User: The target is inosine-5'-monophosphate dehydrogenase from Actinomycetota.

Target sequence: MKIAQLITGKVPITIAADSTILELAAILHNHAIGALVVSNDGRNIEGIVSERDVVRAMPEHFSKFSNLHVRDVMTVDVVTATPDTSIDELMAIMTGRRIRHIPIVDGDGLLISIVSIGDIVKSKISELDDERQSLIGYINQ

Starting minibinder sequence: SAAIERELERRFDRAEREAAAANSAGEIDQIWRTRKRLLINLYARGEISERVFRKFWQRVLALLEMADEMAAAQ

The two are predicted to dock like this:
């Protein structure tokens, strides 16, 4: 199965690199997501930032929390994939590199979606269940 | 206030017991996220001091690290 089958037609919400950590926290909470692509124009990827990055950054900056910006905590060396990447390939990348979210890009490297390890696991479970149901149907012929 | 700090202590004690009994990293993730939001809301409303915020934020971080350790261990 290809990643193209998991993505919608809607480009995900992004956040600007000079946004504050408080703005980031609000967006992650309000949309119930664990990570956000950093982009100043919604298409070109500057980085990726997660709720975990916020929590880890806070001890150094308790009194200055409102002064932290997304660029201060984001990952700039972003691993990406394309719609043609298989689910198994993506799962291998995520587990091998310990990555929980991967942006999906088009042929020009522009953002079209973001996929979480939870999305991949759900898809893999569904694929295995379909295979199990097919075998049950075959056996009961 | 002292009443709010005592309530936070009870909620974090419960969170840590639930995290110790959790069957997945995702369950622990939900636990620390809930406590994180609670602390931010109380601090933003001025209902807890920076001292109390820092005290309990360290416990949020510890719960997050538990989730990461469980995910790594499978």
């Amino acid at each position: 199965m290809k990643i193209a089958q998991l993505i919608t037609g809607k480009v995900p919400i992004t956040i600007a690199a000079d946004s504050t950590i408080l703005e980031l926290a609000a967006i992650l909470h309000n949309h119930a997501i664990g990570a956000l692509v950093v982009s100043n124009d919604g298409r070109n990827i500057e980085g990726i930032v997660s709720e975990r990055d916020v929590v880890r950054a806070m001890p150094e900056h308790f009194s200055k929390f409102s002064n932290l910006h997304v660029r201060d905590v984001m990952t700039v060396d972003v691993v990406t994939a394309t719609p043609d990447t298989s689910i198994d390939e993506l799962m291998a990348i995520m587990t091998g590199r310990r990555i929980r979210h991967i942006p999906i890009v088009d042929g020009d490297g522009l953002l079209i979606s973001i996929v979480s390890i939870g999305d991949i696991v759900k898809s893999k479970i569904s694929e295995l269940d379909d295979e199990r149901q097919s075998l049950i149907g075959y056996i009961n012929q | 206030s002292a009443a709010i700090e005592r309530e936070l202590e009870r909620r974090f004690d419960r969170a840590e017991r639930e995290a110790a009994a959790a069957n997945s990293a995702g369950e622990i993730d939900q636990i620390w996220r809930t406590r994180k939001r609670l602390l931010i809301n109380l601090y933003a409303r001025g209902e807890i001091s920076e001292r109390v915020f820092r005290k309990f934020w360290q416990r949020v971080l510890a719960l997050l690290e538990m989730a990461d350790e469980m995910a790594a261990a499978q």

Model: Every structure and binding outcome here is computed, and none comes from a measurement.

User: What does the binder mutation p.Trp32Arg do?

Model: This candidate is predicted to bind far worse than the starting design. Trp32, on the binder's second helix, rests against the target's Glu51, Arg52 and Val55, and with arginine there the binder has no reliable placement. The likely cost is the loss of a broad ring covering valine and the carbon stems of the charged residues.

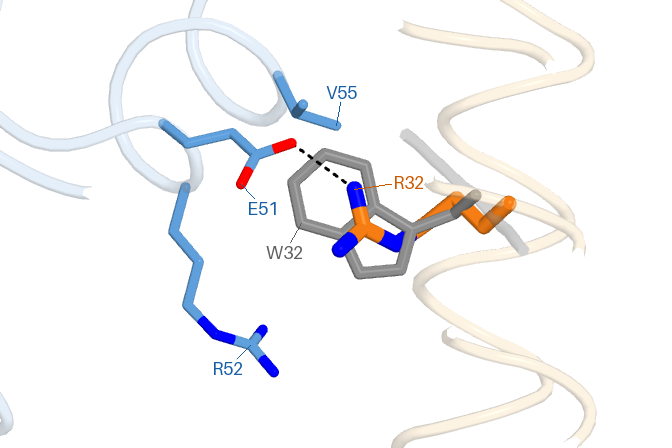
Binder mutation p.Trp32Arg, with the old side chain in gray, the new one in orange, and target Glu51, Arg52 and Val55 in blue. Dashes in these pictures mark polar contacts in a single prediction; the discussion ignores those that don't recur across predictions.

User: What about serine at that position, p.Trp32Ser?

Model: It too is predicted to bind far worse, with no trustworthy bound arrangement. Serine is small and polar, so it probably leaves bare the target surface that tryptophan covers.

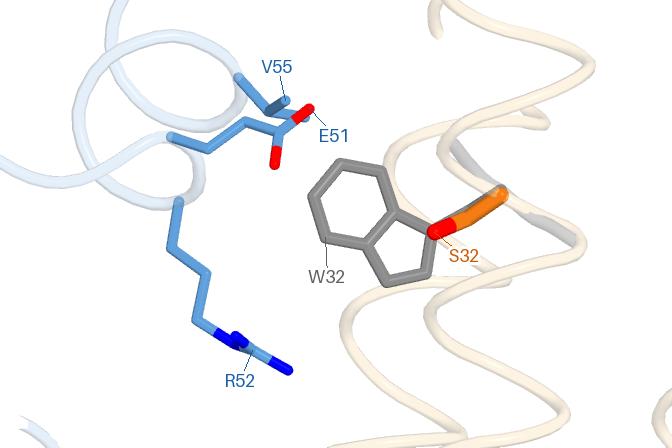
The p.Trp32Ser candidate laid onto the earlier design's pose, with target Glu51, Arg52 and Val55.

User: How does p.Asp68Tyr fare, on the third helix?

Model: Predicted binding is far worse. The binder's Asp68 forms salt bridges with the target's Arg52, Arg56 and Arg100, whereas the tyrosine candidate cannot be placed with confidence. A bulky neutral ring presumably cannot stand in for a compact negative charge among these arginines.

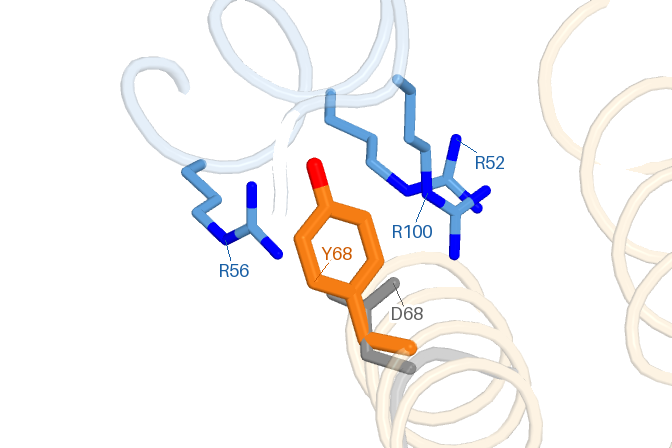
The p.Asp68Tyr candidate laid onto the earlier design's pose, with target Arg52, Arg56 and Arg100.

User: And p.Leu64Phe?

Model: That candidate is predicted to bind worse. Leu64, on the binder's third helix, lies against target Arg52 and Val55, and phenylalanine leaves the binding mode uncertain. Both side chains are hydrophobic, which suggests that size or shape matters here.

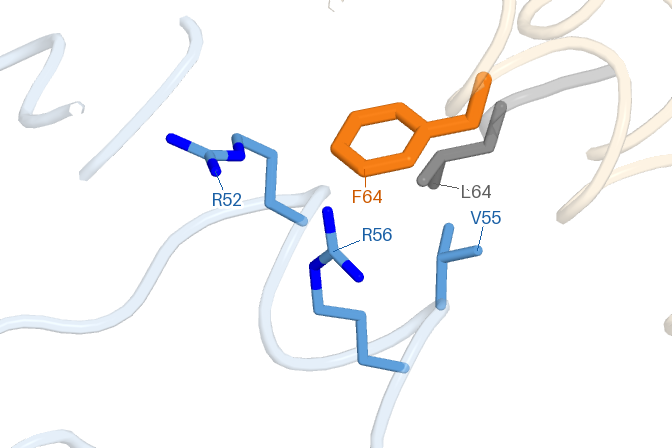
Binder mutation p.Leu64Phe with target Arg52, Val55 and Arg56.

User: What happens with p.Arg33His?

Model: The prediction is for worse binding. Arg33, on the binder's second helix, leans on target Glu51 and forms a salt bridge with it, despite lying near the target's positive Arg52. Histidine gives no dependable pose. Being shorter and mostly uncharged, it is probably a poorer partner for the glutamate.

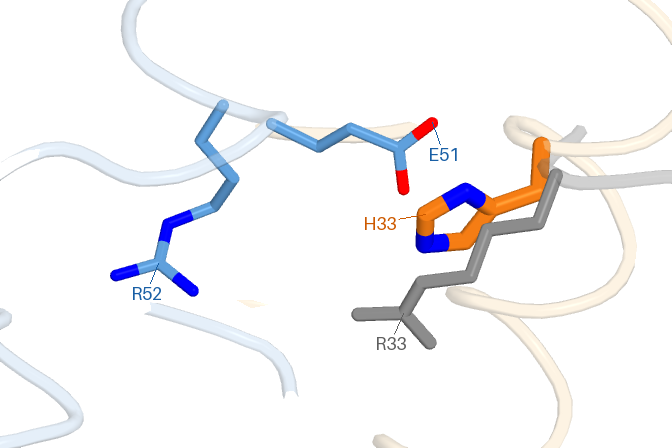
Binder mutation p.Arg33His with target Glu51 and Arg52.

User: How does p.Trp32Met compare with the running best?

Model: It is predicted to bind worse, though the drop is smaller than with arginine or serine. Its placement is too uncertain to assign contacts. Methionine may preserve some hydrophobic cover over target Glu51, Arg52 and Val55 without matching tryptophan's wide, rigid face.

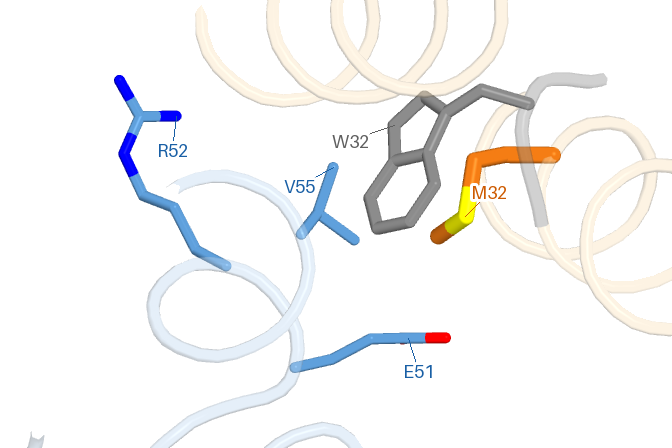
Binder mutation p.Trp32Met with target Glu51, Arg52 and Val55.

User: What does p.Leu64Ile give?

Model: Worse predicted binding, so the starting design remains the running best. Isoleucine touches target Arg52 and Val55, as leucine does. Elsewhere, binder Arg54 gains a hydrogen bond to the backbone of target Pro59, while binder Asp29 loses its salt bridge to target Arg52. Branching closer to the backbone may shift how the helices sit.

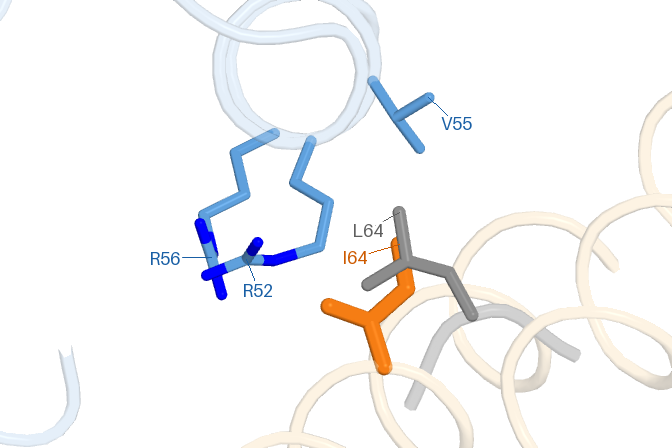
Binder mutation p.Leu64Ile with target Arg52, Val55 and Arg56.

User: What about p.Ala71Glu?

Model: This candidate is predicted to bind better and becomes the running best. Ala71, near the end of the binder's third helix, only grazes target Arg100, while glutamate forms a salt bridge with it. A longer polar side chain may suit this spot, though the comparison does not separate charge from reach.

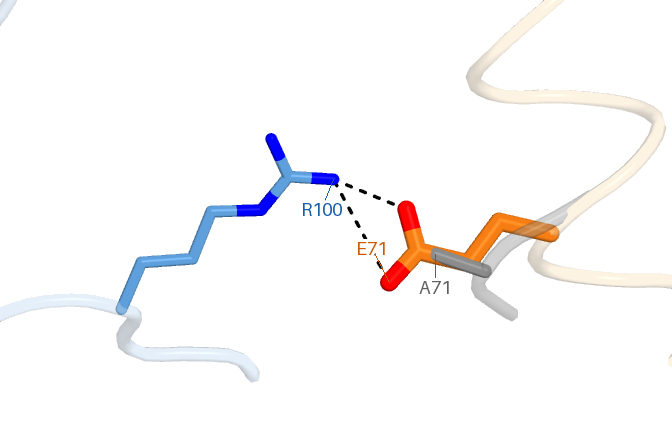
Binder mutation p.Ala71Glu with target Arg100.

User: With Glu71 in the binder, what does p.Trp32Arg do?

Model: Again the candidate is predicted to bind far worse. Tryptophan's packing against target Glu51, Arg52 and Val55 gives way to a complex with no convincing arrangement. Glu71 apparently cannot make up for the missing ring.

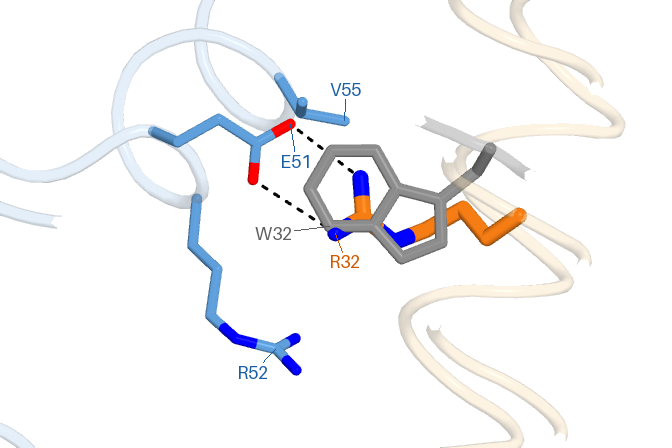
Binder mutation p.Trp32Arg beside target Glu51, Arg52 and Val55.

User: And p.Arg37Tyr, on the second helix?

Model: Predicted binding is better, and the mutation joins Glu71 in the running best. The binder's Arg37 both touches target His29 and hydrogen-bonds to it. Tyrosine keeps the packing without that bond, and binder Val60 comes into contact with target Val55. An aromatic ring plausibly offers the histidine a firmer surface than flexible arginine does.

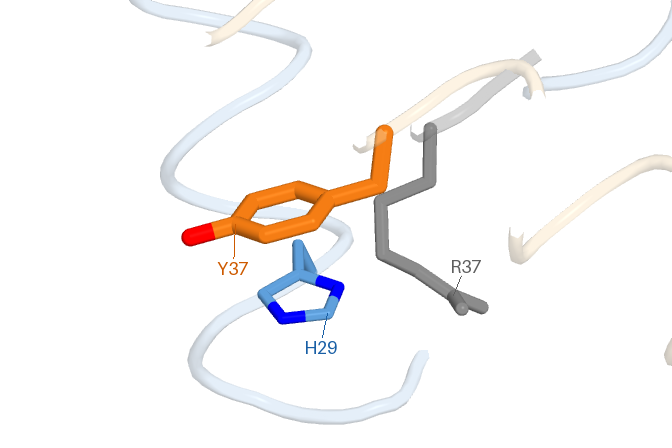
Binder mutation p.Arg37Tyr with target His29.

User: How does p.Ile40Thr turn out?

Model: It is predicted to bind worse, so isoleucine stays. From the binder's second helix, Ile40 reaches both Ala25 and Phe65 of the target, but threonine retains only Phe65. The smaller, more polar side chain seems to underfill this hydrophobic patch.

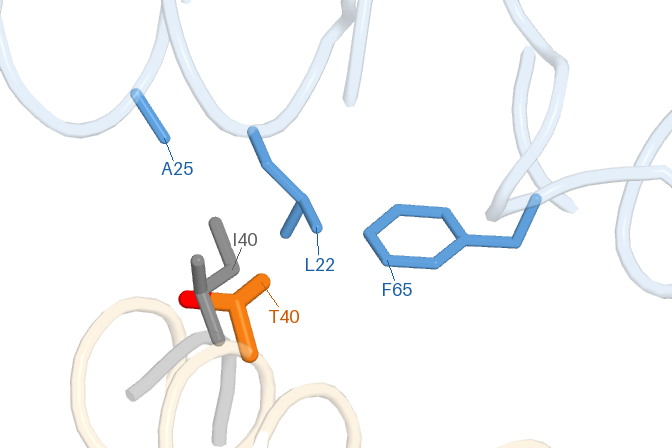
Binder mutation p.Ile40Thr with target Leu22, Ala25 and Phe65.

User: What follows from reversing a charge with p.Glu65Arg?

Model: Predicted binding is about the same, and the running best is unchanged. Glu65, on the binder's third helix, pairs with target Arg56 in the starting design but has no consistent partner in the running best. Arginine finds none either, which probably explains the tolerance.

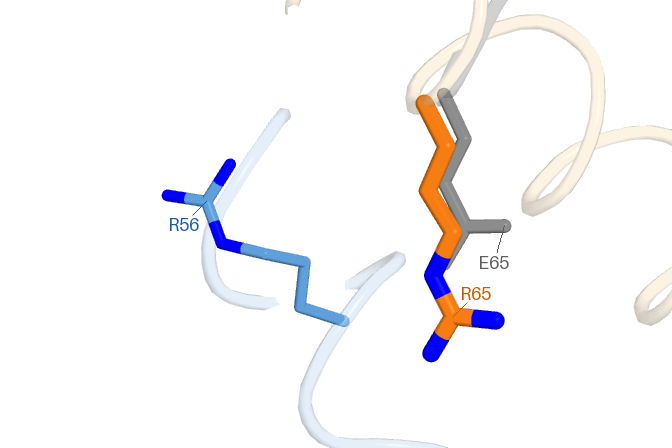
Binder mutation p.Glu65Arg with target Arg56.

User: What about p.Ala44Gly?

Model: The candidate is predicted to bind about equally well and is not carried forward. Ala44, on the binder's second helix, just brushes target Leu22, and glycine makes no lasting contact. There seems to be little to lose here.

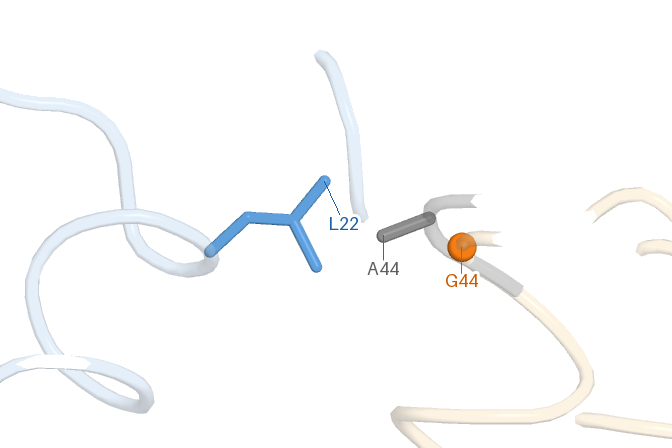
Binder mutation p.Ala44Gly with target Leu22.

User: And p.Glu71Lys?

Model: Binding is predicted to stay about level, so Glu71 remains in the binder. Lysine replaces the salt bridge to target Arg100 with a positive charge near that arginine, while binder Tyr37 gains a hydrogen bond to target His29. That bond might compensate, or length may matter more than charge at position 71. The contacts do not settle it.

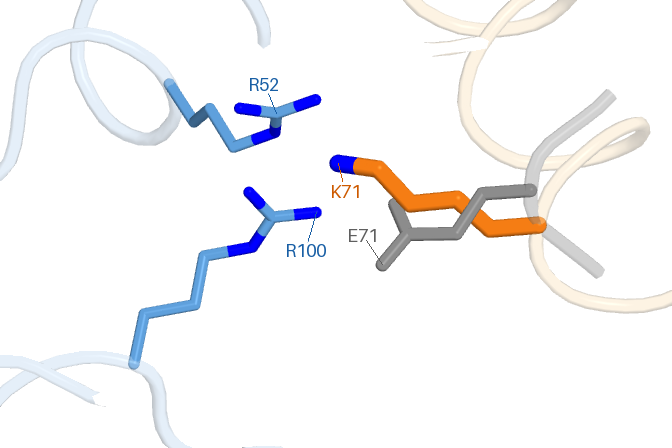
Binder mutation p.Glu71Lys with target Arg52 and Arg100.

User: What does p.Asp68Trp do?

Model: This one is predicted to bind far worse. Aspartate bridges to target Arg52, Arg56 and Arg100, and with tryptophan no credible docking emerges. As with tyrosine, lost charge and added bulk come together, and either could be responsible.

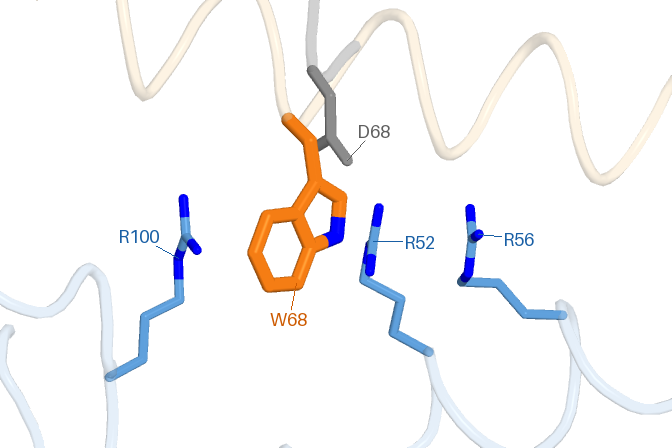
Binder mutation p.Asp68Trp with target Arg52, Arg56 and Arg100.

User: How does p.Lys36Gln fare?

Model: It is predicted to bind better, giving a running best with Gln36, Tyr37 and Glu71. Lys36, on the binder's second helix, lies against target Glu51 in a salt bridge. Glutamine hydrogen-bonds to that glutamate instead and also touches target Val55.

Nearby, binder Arg33 gains a hydrogen bond to the backbone of target Ile33 and no longer sits close to target Arg52. The binder's Glu50 and Leu61 pick up contacts with target Ser63 and Pro59, respectively. A neutral amide may suit this boundary between charged and hydrophobic surface, letting the wider interface settle.

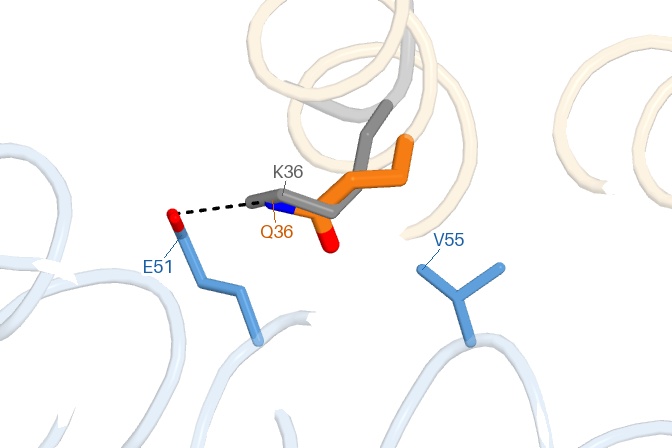
Binder mutation p.Lys36Gln with target Glu51 and Val55.

User: What happens with p.Tyr37Met?

Model: The candidate is predicted to bind worse, and tyrosine is kept. In the running best, Tyr37 spans target Ala25, Ala26 and His29, whereas methionine misses Ala26. Binder Gln36 also loses its hydrogen bond to target Glu51, and binder Ile40 and Phe53 lose touch with target Ala25 and Met58, respectively. The rigid ring may help hold those residues in position against the target.

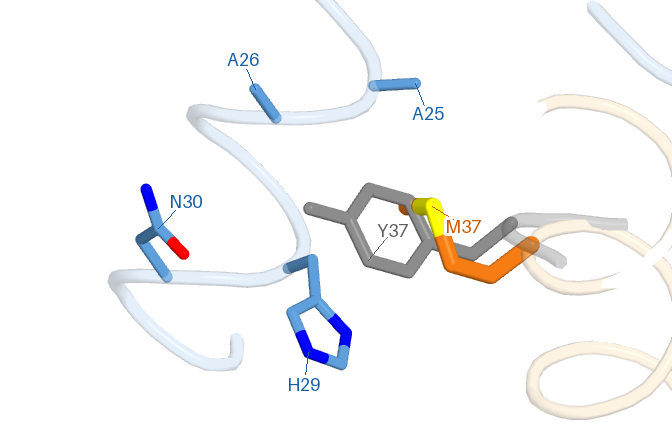
Binder mutation p.Tyr37Met with target Ala25, Ala26, His29 and Asn30.

User: And p.Glu50Leu?

Model: There is essentially no change in predicted binding, so the running best stands. Glu50, on the binder's third helix, touches Phe62 and Ser63 in a target loop, while leucine touches only Phe62. Extra hydrophobicity appears to bring no net benefit here.

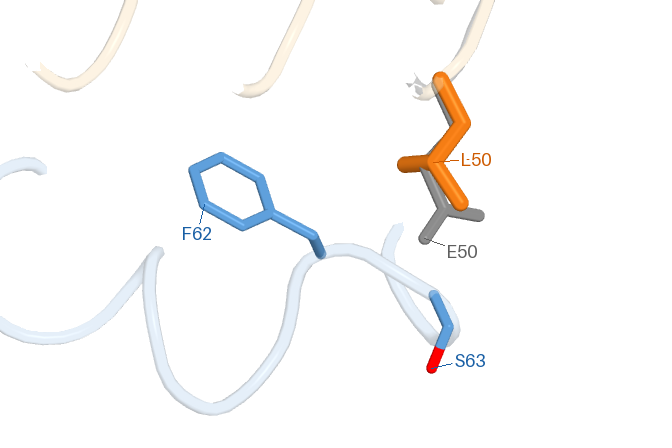
Binder mutation p.Glu50Leu with target Phe62 and Ser63.

User: What about p.Tyr43Phe?

Model: It is predicted to bind about the same and is not adopted. Either ring, projecting from the binder's second helix, rests on target Phe65, suggesting that tyrosine's hydroxyl contributes little.

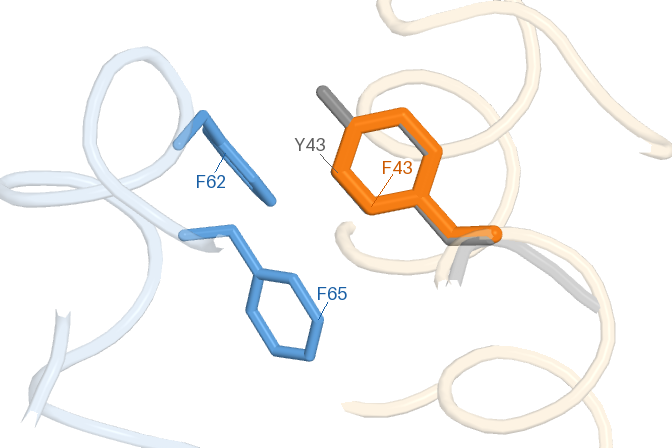
Binder mutation p.Tyr43Phe with target Phe62 and Phe65.

User: Which design is best overall?

Model: The one carrying p.Lys36Gln + p.Arg37Tyr + p.Ala71Glu. It is predicted to bind far better than the starting design, and its interface is modelled with confidence.

Final sequence: SAAIERELERRFDRAEREAAAANSAGEIDQIWRTRQYLLINLYARGEISERVFRKFWQRVLALLEMADEMEAAQ

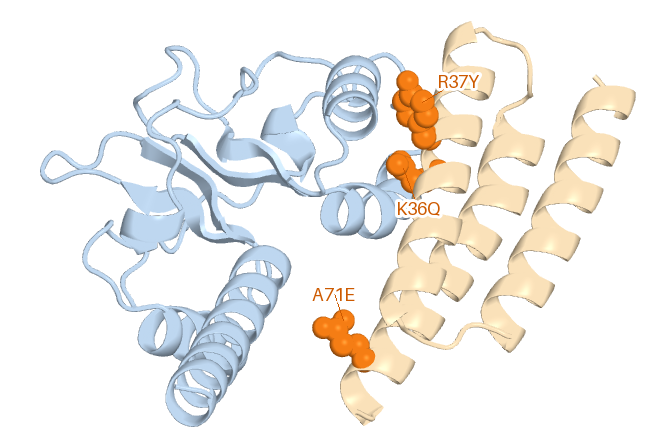
The whole final complex, with the target in pale blue, the binder in pale orange, and side chains that differ from the start as orange spheres.

User: What does this target want from a binder?

Model: The predictions favor a closely fitted hydrophobic center around target Val55, supplied by binder Trp32, Trp57, Val60, Leu61 and Leu64. Position 32 does best with tryptophan's broad ring and position 64 with leucine's shape, while the roles of the others are inferred from contacts alone. Beside this center, they favor the compact acid of binder Asp68 facing target Arg52, Arg56 and Arg100, with the binder's positive Arg33 and neutral Gln36 meeting target Glu51.

Toward target Ala25, His29 and Phe65, the preferred binder side chains are an aromatic tyrosine at 37 and a hydrophobic isoleucine at 40. Glutamate is favored over alanine at 71, although lysine does about as well as glutamate. Binder positions 43, 44, 50 and 65 each tolerate the substitution tried.

The predictions argue most strongly against making binder Trp32 small or charged, or putting a large aromatic in place of Asp68. They also discourage methionine at 32 or 37, histidine at 33, threonine at 40, and phenylalanine or isoleucine at 64.